Fitting an antibody to a Prunus RGA2-like protein

A phenylalanine sits on a strand near the end of this target, offering a binder both an aromatic ring to lean on and a backbone to hydrogen bond with. Beside it lie a helix and a loop rich in charged residues. The target is the disease resistance protein RGA2-like from Prunus, possibly just one domain of it, and the binder is an antibody Fv.

Target sequence: MVALPEWFQGAANTLQLLFIARCENLEALPEWLRSFISLTKLIIRGCQKLSSLPEGMRSLTSLRDLRIENCLGLERRCQRDIGEDWPKISHVPHVSFHLFD

Starting design: VH: EVQLQESGPSLVKPSQTLSLTCSVTGDSITRDLWSWIRKFPGNKLEYMGYIYSSGGTYYHPSLKSRISITRDTSKNQYYLQLNSVTTEDTATYYCARSYGLYWGQGTSVTVSS VL: DIVLTQSPATLSVTPGDSVSLSCRASQSVGKNLHWYQQKSHESPRLLIKYTSTSMSGIPSRFSGSGSGTDFTLSINSVETEDFGMYFCQQNRGNPLTFGGGTKLEIK

Predicted structure:
Amino acid sequence: MVALPEWFQGAANTLQLLFIARCENLEALPEWLRSFISLTKLIIRGCQKLSSLPEGMRSLTSLRDLRIENCLGLERRCQRDIGEDWPKISHVPHVSFHLFD
Amino acid sequence: EVQLQESGPSLVKPSQTLSLTCSVTGDSITRDLWSWIRKFPGNKLEYMGYIYSSGGTYYHPSLKSRISITRDTSKNQYYLQLNSVTTEDTATYYCARSYGLYWGQGTSVTVSS
Amino acid sequence: DIVLTQSPATLSVTPGDSVSLSCRASQSVGKNLHWYQQKSHESPRLLIKYTSTSMSGIPSRFSGSGSGTDFTLSINSVETEDFGMYFCQQNRGNPLTFGGGTKLEIK
């Protein structure tokens, strides 16, 4: 899967939890993610081709918990203060990373 | 302001375990990843490993069989344990926020009989 | 492991000279190449992140360039406080690695 299904956009106003897992060929999260204004928790796991977060992450002001697991490229880019994508998520109170073997 | 300070023995005998503490002030160790880095004589730097905000760890493959990085979140400290040391483990040991954004002062450790 | 080779090992210069320090990666690291300075009796300090982005408070005489496998740290008009060790570091892959360093010393 190179891109997320567009039917997710229909749930944008109400969805509070999004779990994106094992999307090994997914290269980018879509900018329409910005529409998920009620989202409080986002988990991205095992998406090894993701190399950046979309600018739309800045609009997720209800987001309280962002977990990045087994996504080495995103882990590097999202490190607090040093990562190039950190400004896109600096508003999120809890950002966590993990790398499983 | 984030500050890191290493502490522990400056001399350890071969085959023993090296144990170091990093005390962190000005930030919570649950918010980022935290590294142990060492500098050998001759100015070679090596990442030994890190502990993630989740509590999970990554270790350099050459050290994996004898290294442990742990933390105590109530003391805002994290720890290095290196088992079965040899003279080749003689180095200055640093703790650091993330991959090297802020560093401690470093602590010199000599492994000698 | 991604090996970073720094050259030259030592640069002897007079204050006011301009210099370039080289870092070559054994495989592409994209822009994930960072530069540290370590002066005598001090801890390393991050100078340049992601090839060319200067950290806050770093003098404008320091600049970084390159991509992929070949990277350069440039110092225009070296000042006496610039003498010390310079290391490149990659965070593209695990394990994270440093180059062997370049010593910048007074001639």

All structures and binding changes here are computational predictions, unconfirmed by measurement. Antibody residues are marked HC (heavy chain) or LC (light chain), and unmarked residues belong to the target. Numbering runs sequentially along each chain and follows no antibody scheme.

The site spans Glu75 and Arg76 on the helix, Gln79 to Glu84 in the loop, and His94 to His98 on the strand, including that phenylalanine, Phe97. Each candidate is built on the current lead and compared with it, beginning with the starting design.

The first replacement is HC Leu33→Arg, where the CDR-H1 leucine rests against Gln79. Predicted binding is weaker, and the model finds no reliable pose. A long, charged side chain may be a poor fit so near Arg80.

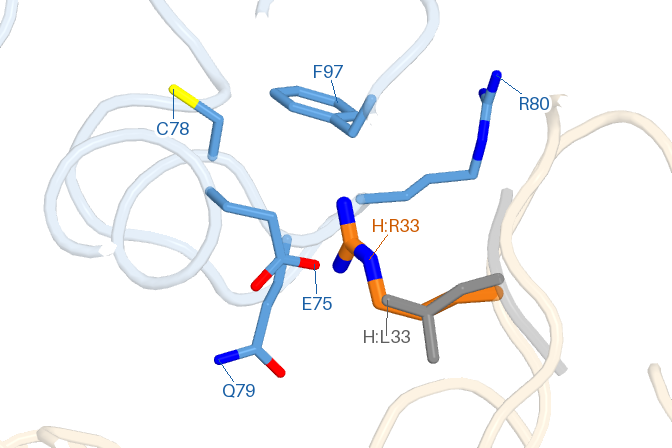
HC Leu33→Arg near Glu75, Gln79, Arg80 and Phe97, with the old side chain gray, the new one orange and target residues blue. Here and below, any dashes link polar atoms that lie close in one sampled model; the text counts only contacts that most of the models share.

Next comes HC Ser54→Gly/Leu101→Ile. The CDR-H2 serine hydrogen bonds to His98 and the Phe97 backbone, while the CDR-H3 leucine lies against Asp81. The modelled interface improves, making this the current lead. HC Gly54 and HC Ser53 both pair backbone to backbone with Phe97, and HC Ile101 meets Ile82. Glycine may let the loop settle against the strand, and isoleucine finds a hydrophobic partner, but their contributions cannot be separated.

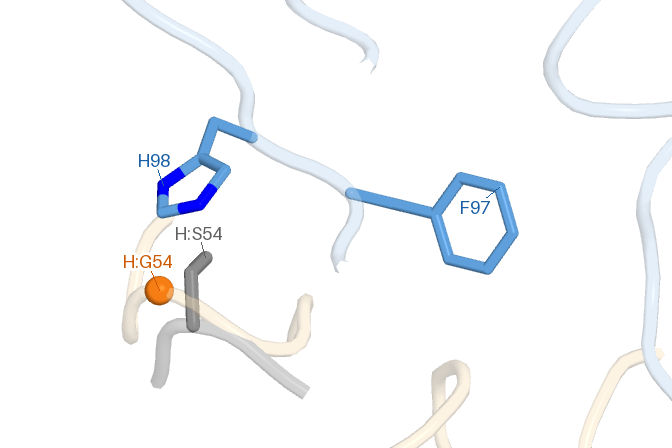
HC Ser54→Gly beside Phe97 and His98.

Another candidate combines HC Arg31→Tyr/Ser98→Gly with LC Tyr50→Leu/Arg92→Glu. HC Arg31 presses against the like-charged Arg80, and HC Ser98 hydrogen bonds to Gln79. LC Tyr50 bonds to the Arg76 backbone and touches Glu84, while LC Arg92 grazes Leu72. Computed binding goes up, and all four replacements join the current lead.

HC Tyr31 now lies against His94 and Val95, hydrogen bonding to the histidine, and HC Asp32 pairs with the Val95 backbone. HC Gly98 only brushes Gln79, LC Leu50 keeps the Glu84 contact, and LC Glu92 makes a backbone hydrogen bond with Arg76. Relieving positive charge near the target's arginines plausibly helps offset what is lost: the HC Gly54 backbone bond and the salt bridges from HC Asp27 to Arg80 and HC Arg97 to Asp81.

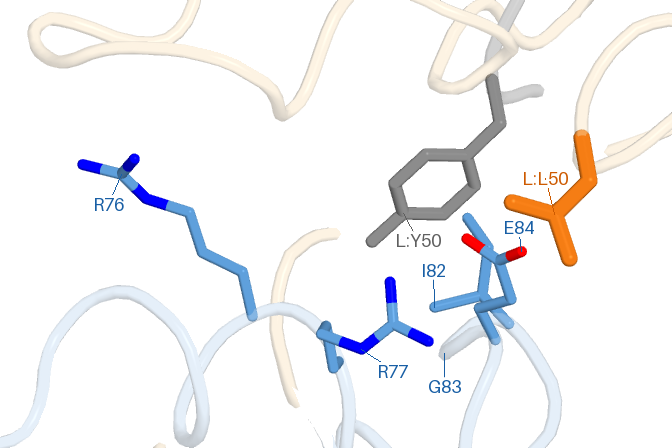
LC Tyr50→Leu with Arg76, Ile82, Gly83 and Glu84.

In HC Tyr52→Phe/Gly54→Ala/Tyr58→Arg/Tyr99→Asn, both HC Tyr52 and HC Tyr99 start out hydrogen bonded to Glu75. The former also covers Phe97 to Leu99, the latter Arg76 and Gln79, while the other two positions skim the strand's end. The candidate is predicted to bind far more weakly, with no dependable pose. Losing both hydroxyls at Glu75 is a likely cause, though neither is tested alone.

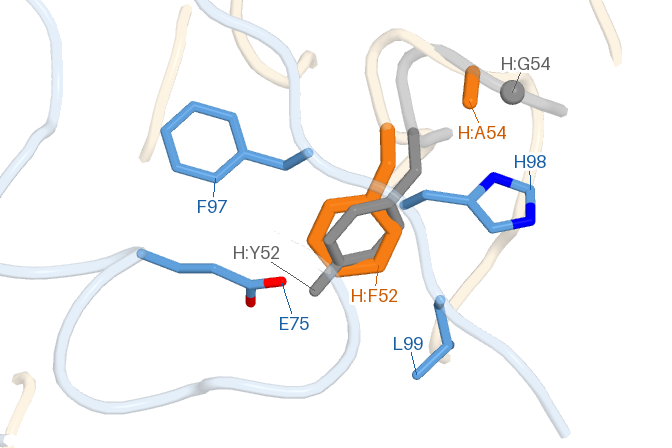
HC Tyr52→Phe/Gly54→Ala near Glu75, Phe97, His98 and Leu99.

HC Leu33→Asn/Ile101→Glu comes paired with LC Lys31→Gly/Leu50→Tyr. HC Leu33 touches Glu75 and Gln79, and HC Ile101 touches Arg80 and Ile82. At Glu84, LC Lys31 forms a salt bridge and LC Leu50 packs alongside. The modelled interface deteriorates sharply and its pose becomes uncertain. Making two hydrophobic residues polar while deleting a salt bridge may remove too much support.

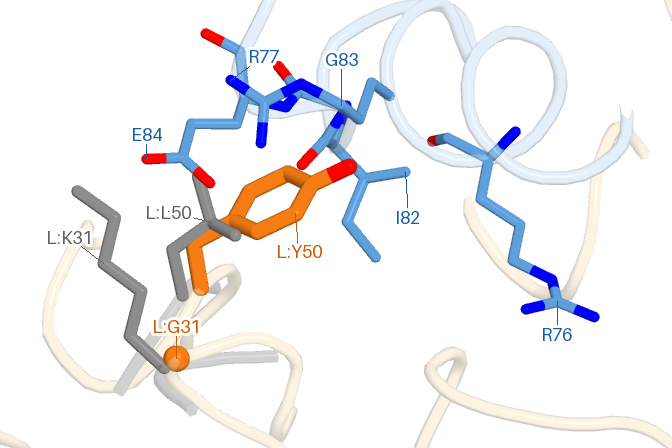
LC Lys31→Gly/Leu50→Tyr overlaid on the earlier pose, near Arg76, Ile82 and Glu84.

HC Gly98→Asp changes a CDR-H3 residue in only faint contact with Gln79. Computed binding goes down steeply, leaving no trustworthy pose. Arg80 is nearby, but a carboxylate probably finds too little room or water here to benefit.

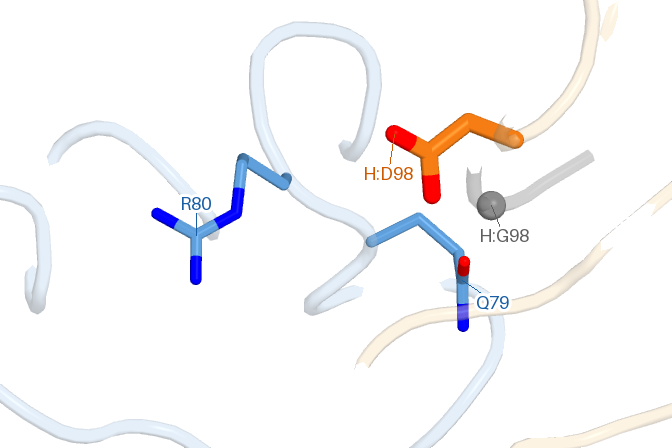
HC Gly98→Asp beside Gln79 and Arg80.

The following candidate joins HC Ser53→Phe/Gly98→Leu to LC Lys31→Ser/Leu50→Ser. HC Ser53 nestles against Ser96 to His98 and bonds to the Phe97 backbone, HC Gly98 skims Gln79, and both LC residues engage Glu84. Predicted binding is much weaker, without a credible pose. Crowding at the strand and lost contact with Glu84 could both contribute.

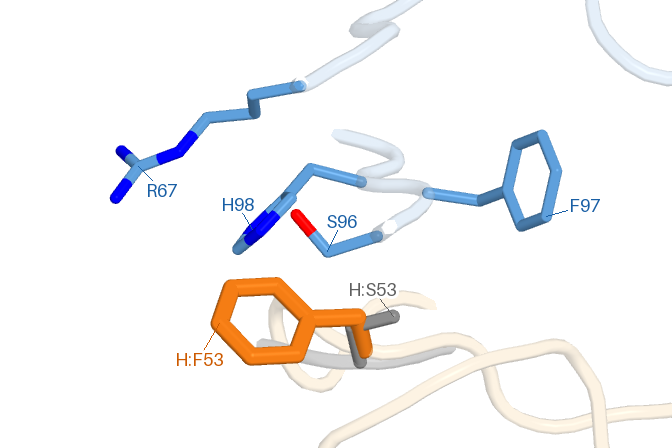
HC Ser53→Phe overlaid on the earlier pose, with Arg67, Ser96, Phe97 and His98.

HC Ser53→Leu alters that same strand-binding serine on its own. The modelled interface deteriorates badly, and no pose is convincing. Leucine lacks the hydroxyl, and its bulk likely holds the two backbones apart.

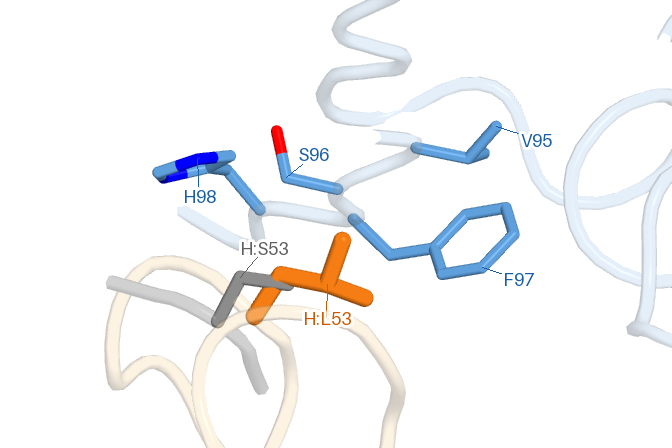
HC Ser53→Leu overlaid on the earlier pose, along Val95 to His98.

With HC Gly98→Leu/Ile101→Leu, the glycine next to Gln79 and the isoleucine against Arg80 and Ile82 change together. This candidate is predicted to bind more weakly. HC Leu98 contacts Gln79 and Arg80, but HC Leu101 trades Ile82 for Asp81, and LC His34 also loses Ile82. The added bulk may come at the expense of hydrophobic packing.

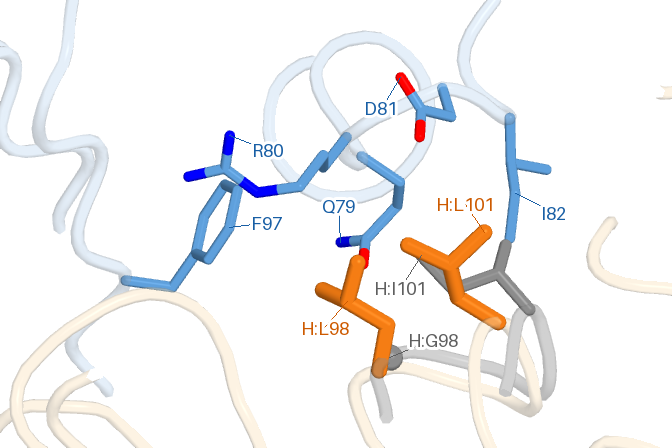
HC Gly98→Leu/Ile101→Leu near Gln79, Arg80, Asp81 and Ile82.

HC Ser53→Pro returns to the serine bonded to the Phe97 backbone. Computed binding falls a long way, and the pose is unresolved. Proline has neither a hydroxyl nor a backbone NH, so it probably cannot maintain the pairing.

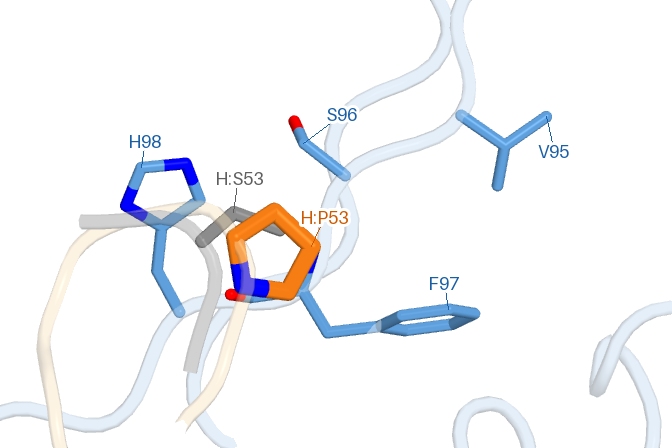
HC Ser53→Pro overlaid on the earlier pose, along Val95 to His98.

Then comes HC Gly54→Ala/Ile101→Val/Tyr102→Asn with LC Lys31→Gly. HC Gly54 lightly touches Phe97 and His98, HC Ile101 meets Arg80 and Ile82, HC Tyr102 grazes Asp81, and LC Lys31 pairs with Glu84. Predicted binding is far weaker, with no settled pose. Three side chains shrink around the target's loop, which may loosen the grip, but no single cause is isolated.

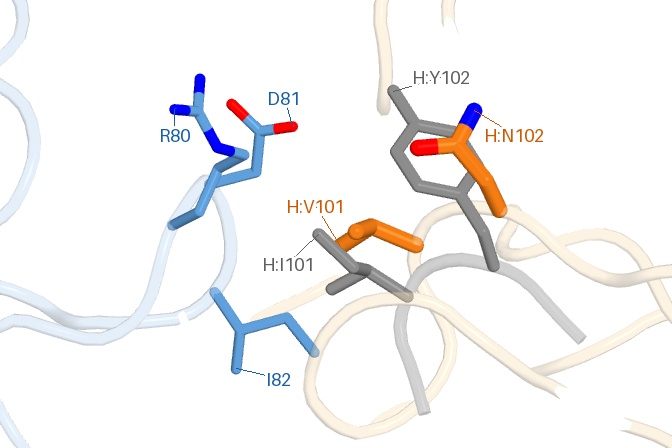
HC Ile101→Val/Tyr102→Asn near Arg80, Asp81 and Ile82.

HC Tyr31→Arg/LC Glu92→Lys replaces the tyrosine on His94 and Val95 and the glutamate bonded to Arg76. The modelled interface deteriorates. HC Arg31 makes only glancing contacts, LC Lys92 has no lasting partner, and HC Asp32 loses its Val95 backbone bond. The HC Asp27 and HC Arg97 salt bridges return without making up the difference, suggesting that strand contact and avoiding like charges matter more.

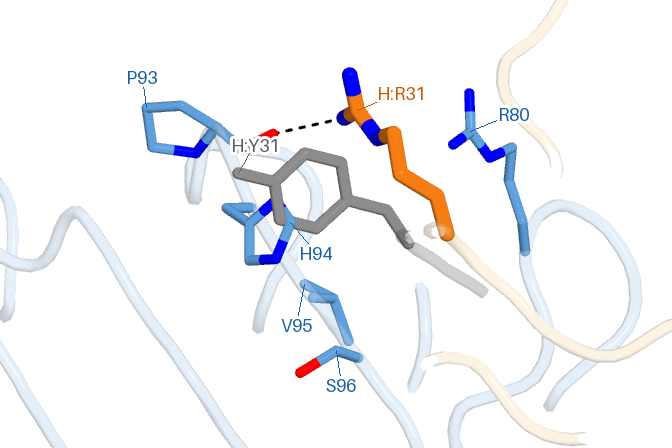
HC Tyr31→Arg near Arg80, His94 and Val95.

LC Leu50→Phe changes the CDR-L2 residue resting on Glu84. Computed binding goes down. The ring reaches Gly83 as well, and HC Asp27 regains Arg80, but HC Ile101 loses Arg80, LC His34 loses Ile82 and LC Glu92 loses its Arg76 bond. The contacts shift both ways and do not clearly explain the result.

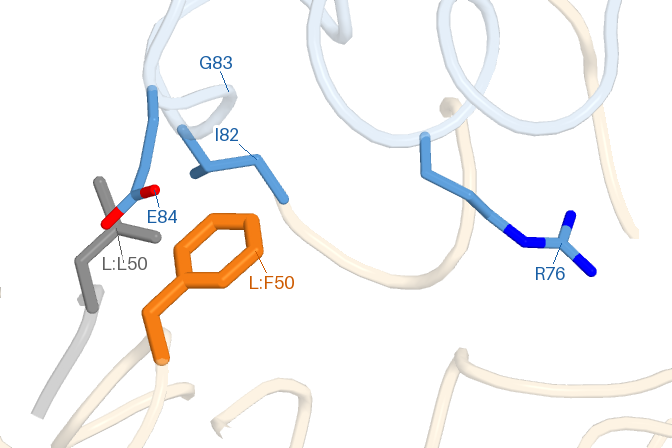
LC Leu50→Phe with Arg76, Ile82, Gly83 and Glu84.

HC Asp32→Glu/Ser53→Met/Tyr99→His arrives with LC Glu92→Gln. HC Asp32 holds Arg80 and the Val95 backbone, HC Ser53 pairs with Phe97, HC Tyr99 bonds to Glu75, and LC Glu92 bonds to Arg76. The prediction is for much weaker binding, with no secure pose. Given the earlier results, losing the serine could be enough, although the other replacements may add to it.

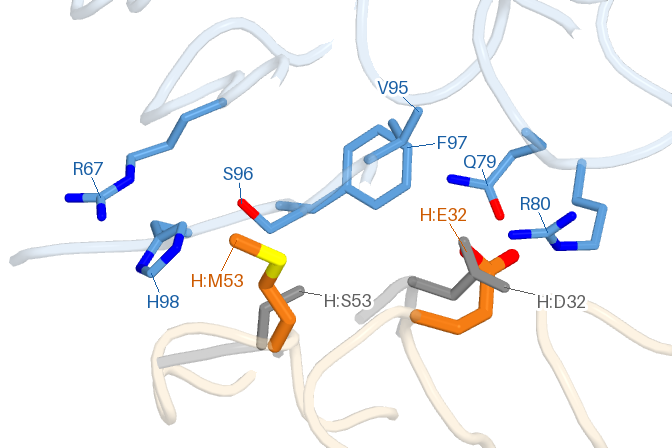
HC Asp32→Glu/Ser53→Met overlaid on the earlier pose, near Arg80, Val95 and Phe97.

In HC Leu33→Trp/Gly56→Asn, the leucine sits against Glu75 and Gln79, and the glycine just reaches Leu99. Computed binding drops sharply and the model cannot place the antibody reliably. Tryptophan may be too large for the space, though the glycine replacement could also disturb CDR-H2.

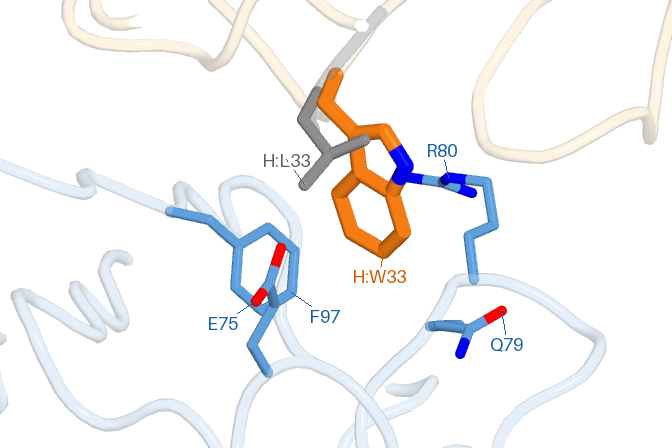
HC Leu33→Trp among Glu75, Gln79, Arg80 and Phe97.

HC Tyr50→Arg changes a CDR-H2 residue with no consistent target contact. This candidate is predicted to bind more tightly and becomes the current lead. The arginine forms a salt bridge with Glu75, HC Tyr99 packs closer to that glutamate, and LC Asn32 and LC Asn91 settle against Arg76. HC Ile101 loses Arg80 and LC His34 loses Ile82, but giving Glu75 an opposite charge apparently outweighs this.

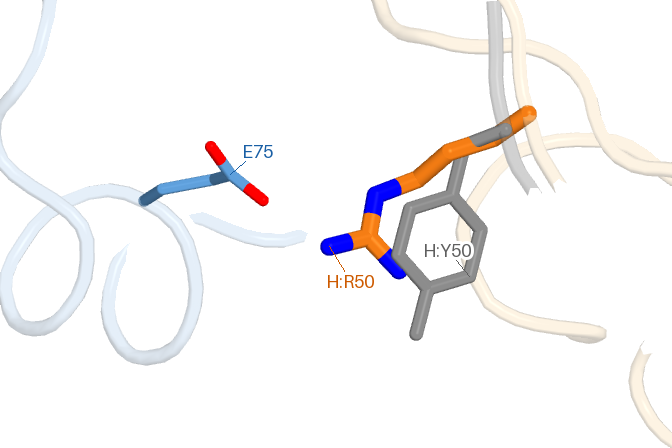
HC Tyr50→Arg beside Glu75.

That candidate is the best overall, with a confidently modelled interface and predicted binding far stronger than at the start. It carries HC Arg31→Tyr/Tyr50→Arg/Ser54→Gly/Ser98→Gly/Leu101→Ile and LC Tyr50→Leu/Arg92→Glu.

Final design: VH: EVQLQESGPSLVKPSQTLSLTCSVTGDSITYDLWSWIRKFPGNKLEYMGRIYSGGGTYYHPSLKSRISITRDTSKNQYYLQLNSVTTEDTATYYCARGYGIYWGQGTSVTVSS VL: DIVLTQSPATLSVTPGDSVSLSCRASQSVGKNLHWYQQKSHESPRLLIKLTSTSMSGIPSRFSGSGSGTDFTLSINSVETEDFGMYFCQQNEGNPLTFGGGTKLEIK

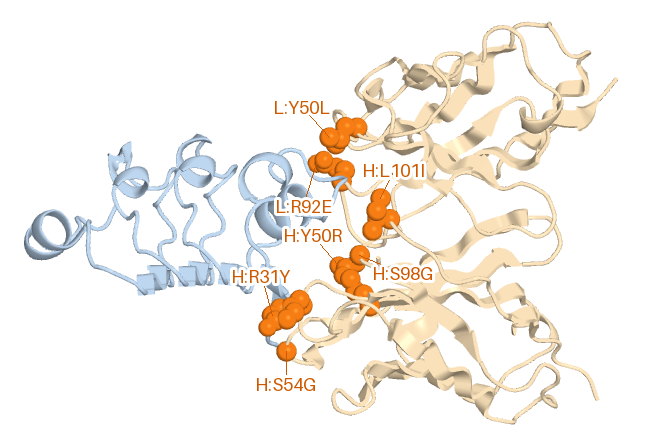
The final complex, with the target pale blue, the antibody pale orange and side chains that differ from the start as orange spheres.

Against this target, the predictions favor surrounding Glu75 with a positive charge from HC Arg50 and hydroxyls from HC Tyr52 and HC Tyr99. The target's arginines suit acidic partners, with salt bridges from HC Asp32 to Arg80 and from LC Glu92 to Arg76 in the final model. Along the strand, the favored arrangement is an aromatic HC Tyr31 on His94 and Val95, and a small HC Ser53, followed by glycine, against the Phe97 backbone. Moderately sized hydrophobic residues suit HC position 33 near Glu75, HC position 101 at Ile82 and LC position 50 at Glu84.

The predictions argue against bulk or proline at HC position 53, aspartate at HC position 98, arginine at HC position 33 and phenylalanine at LC position 50. Less certainly, since they were changed in combination, they also disfavor leucine at HC position 98 and positive charges at HC position 31 and LC position 92.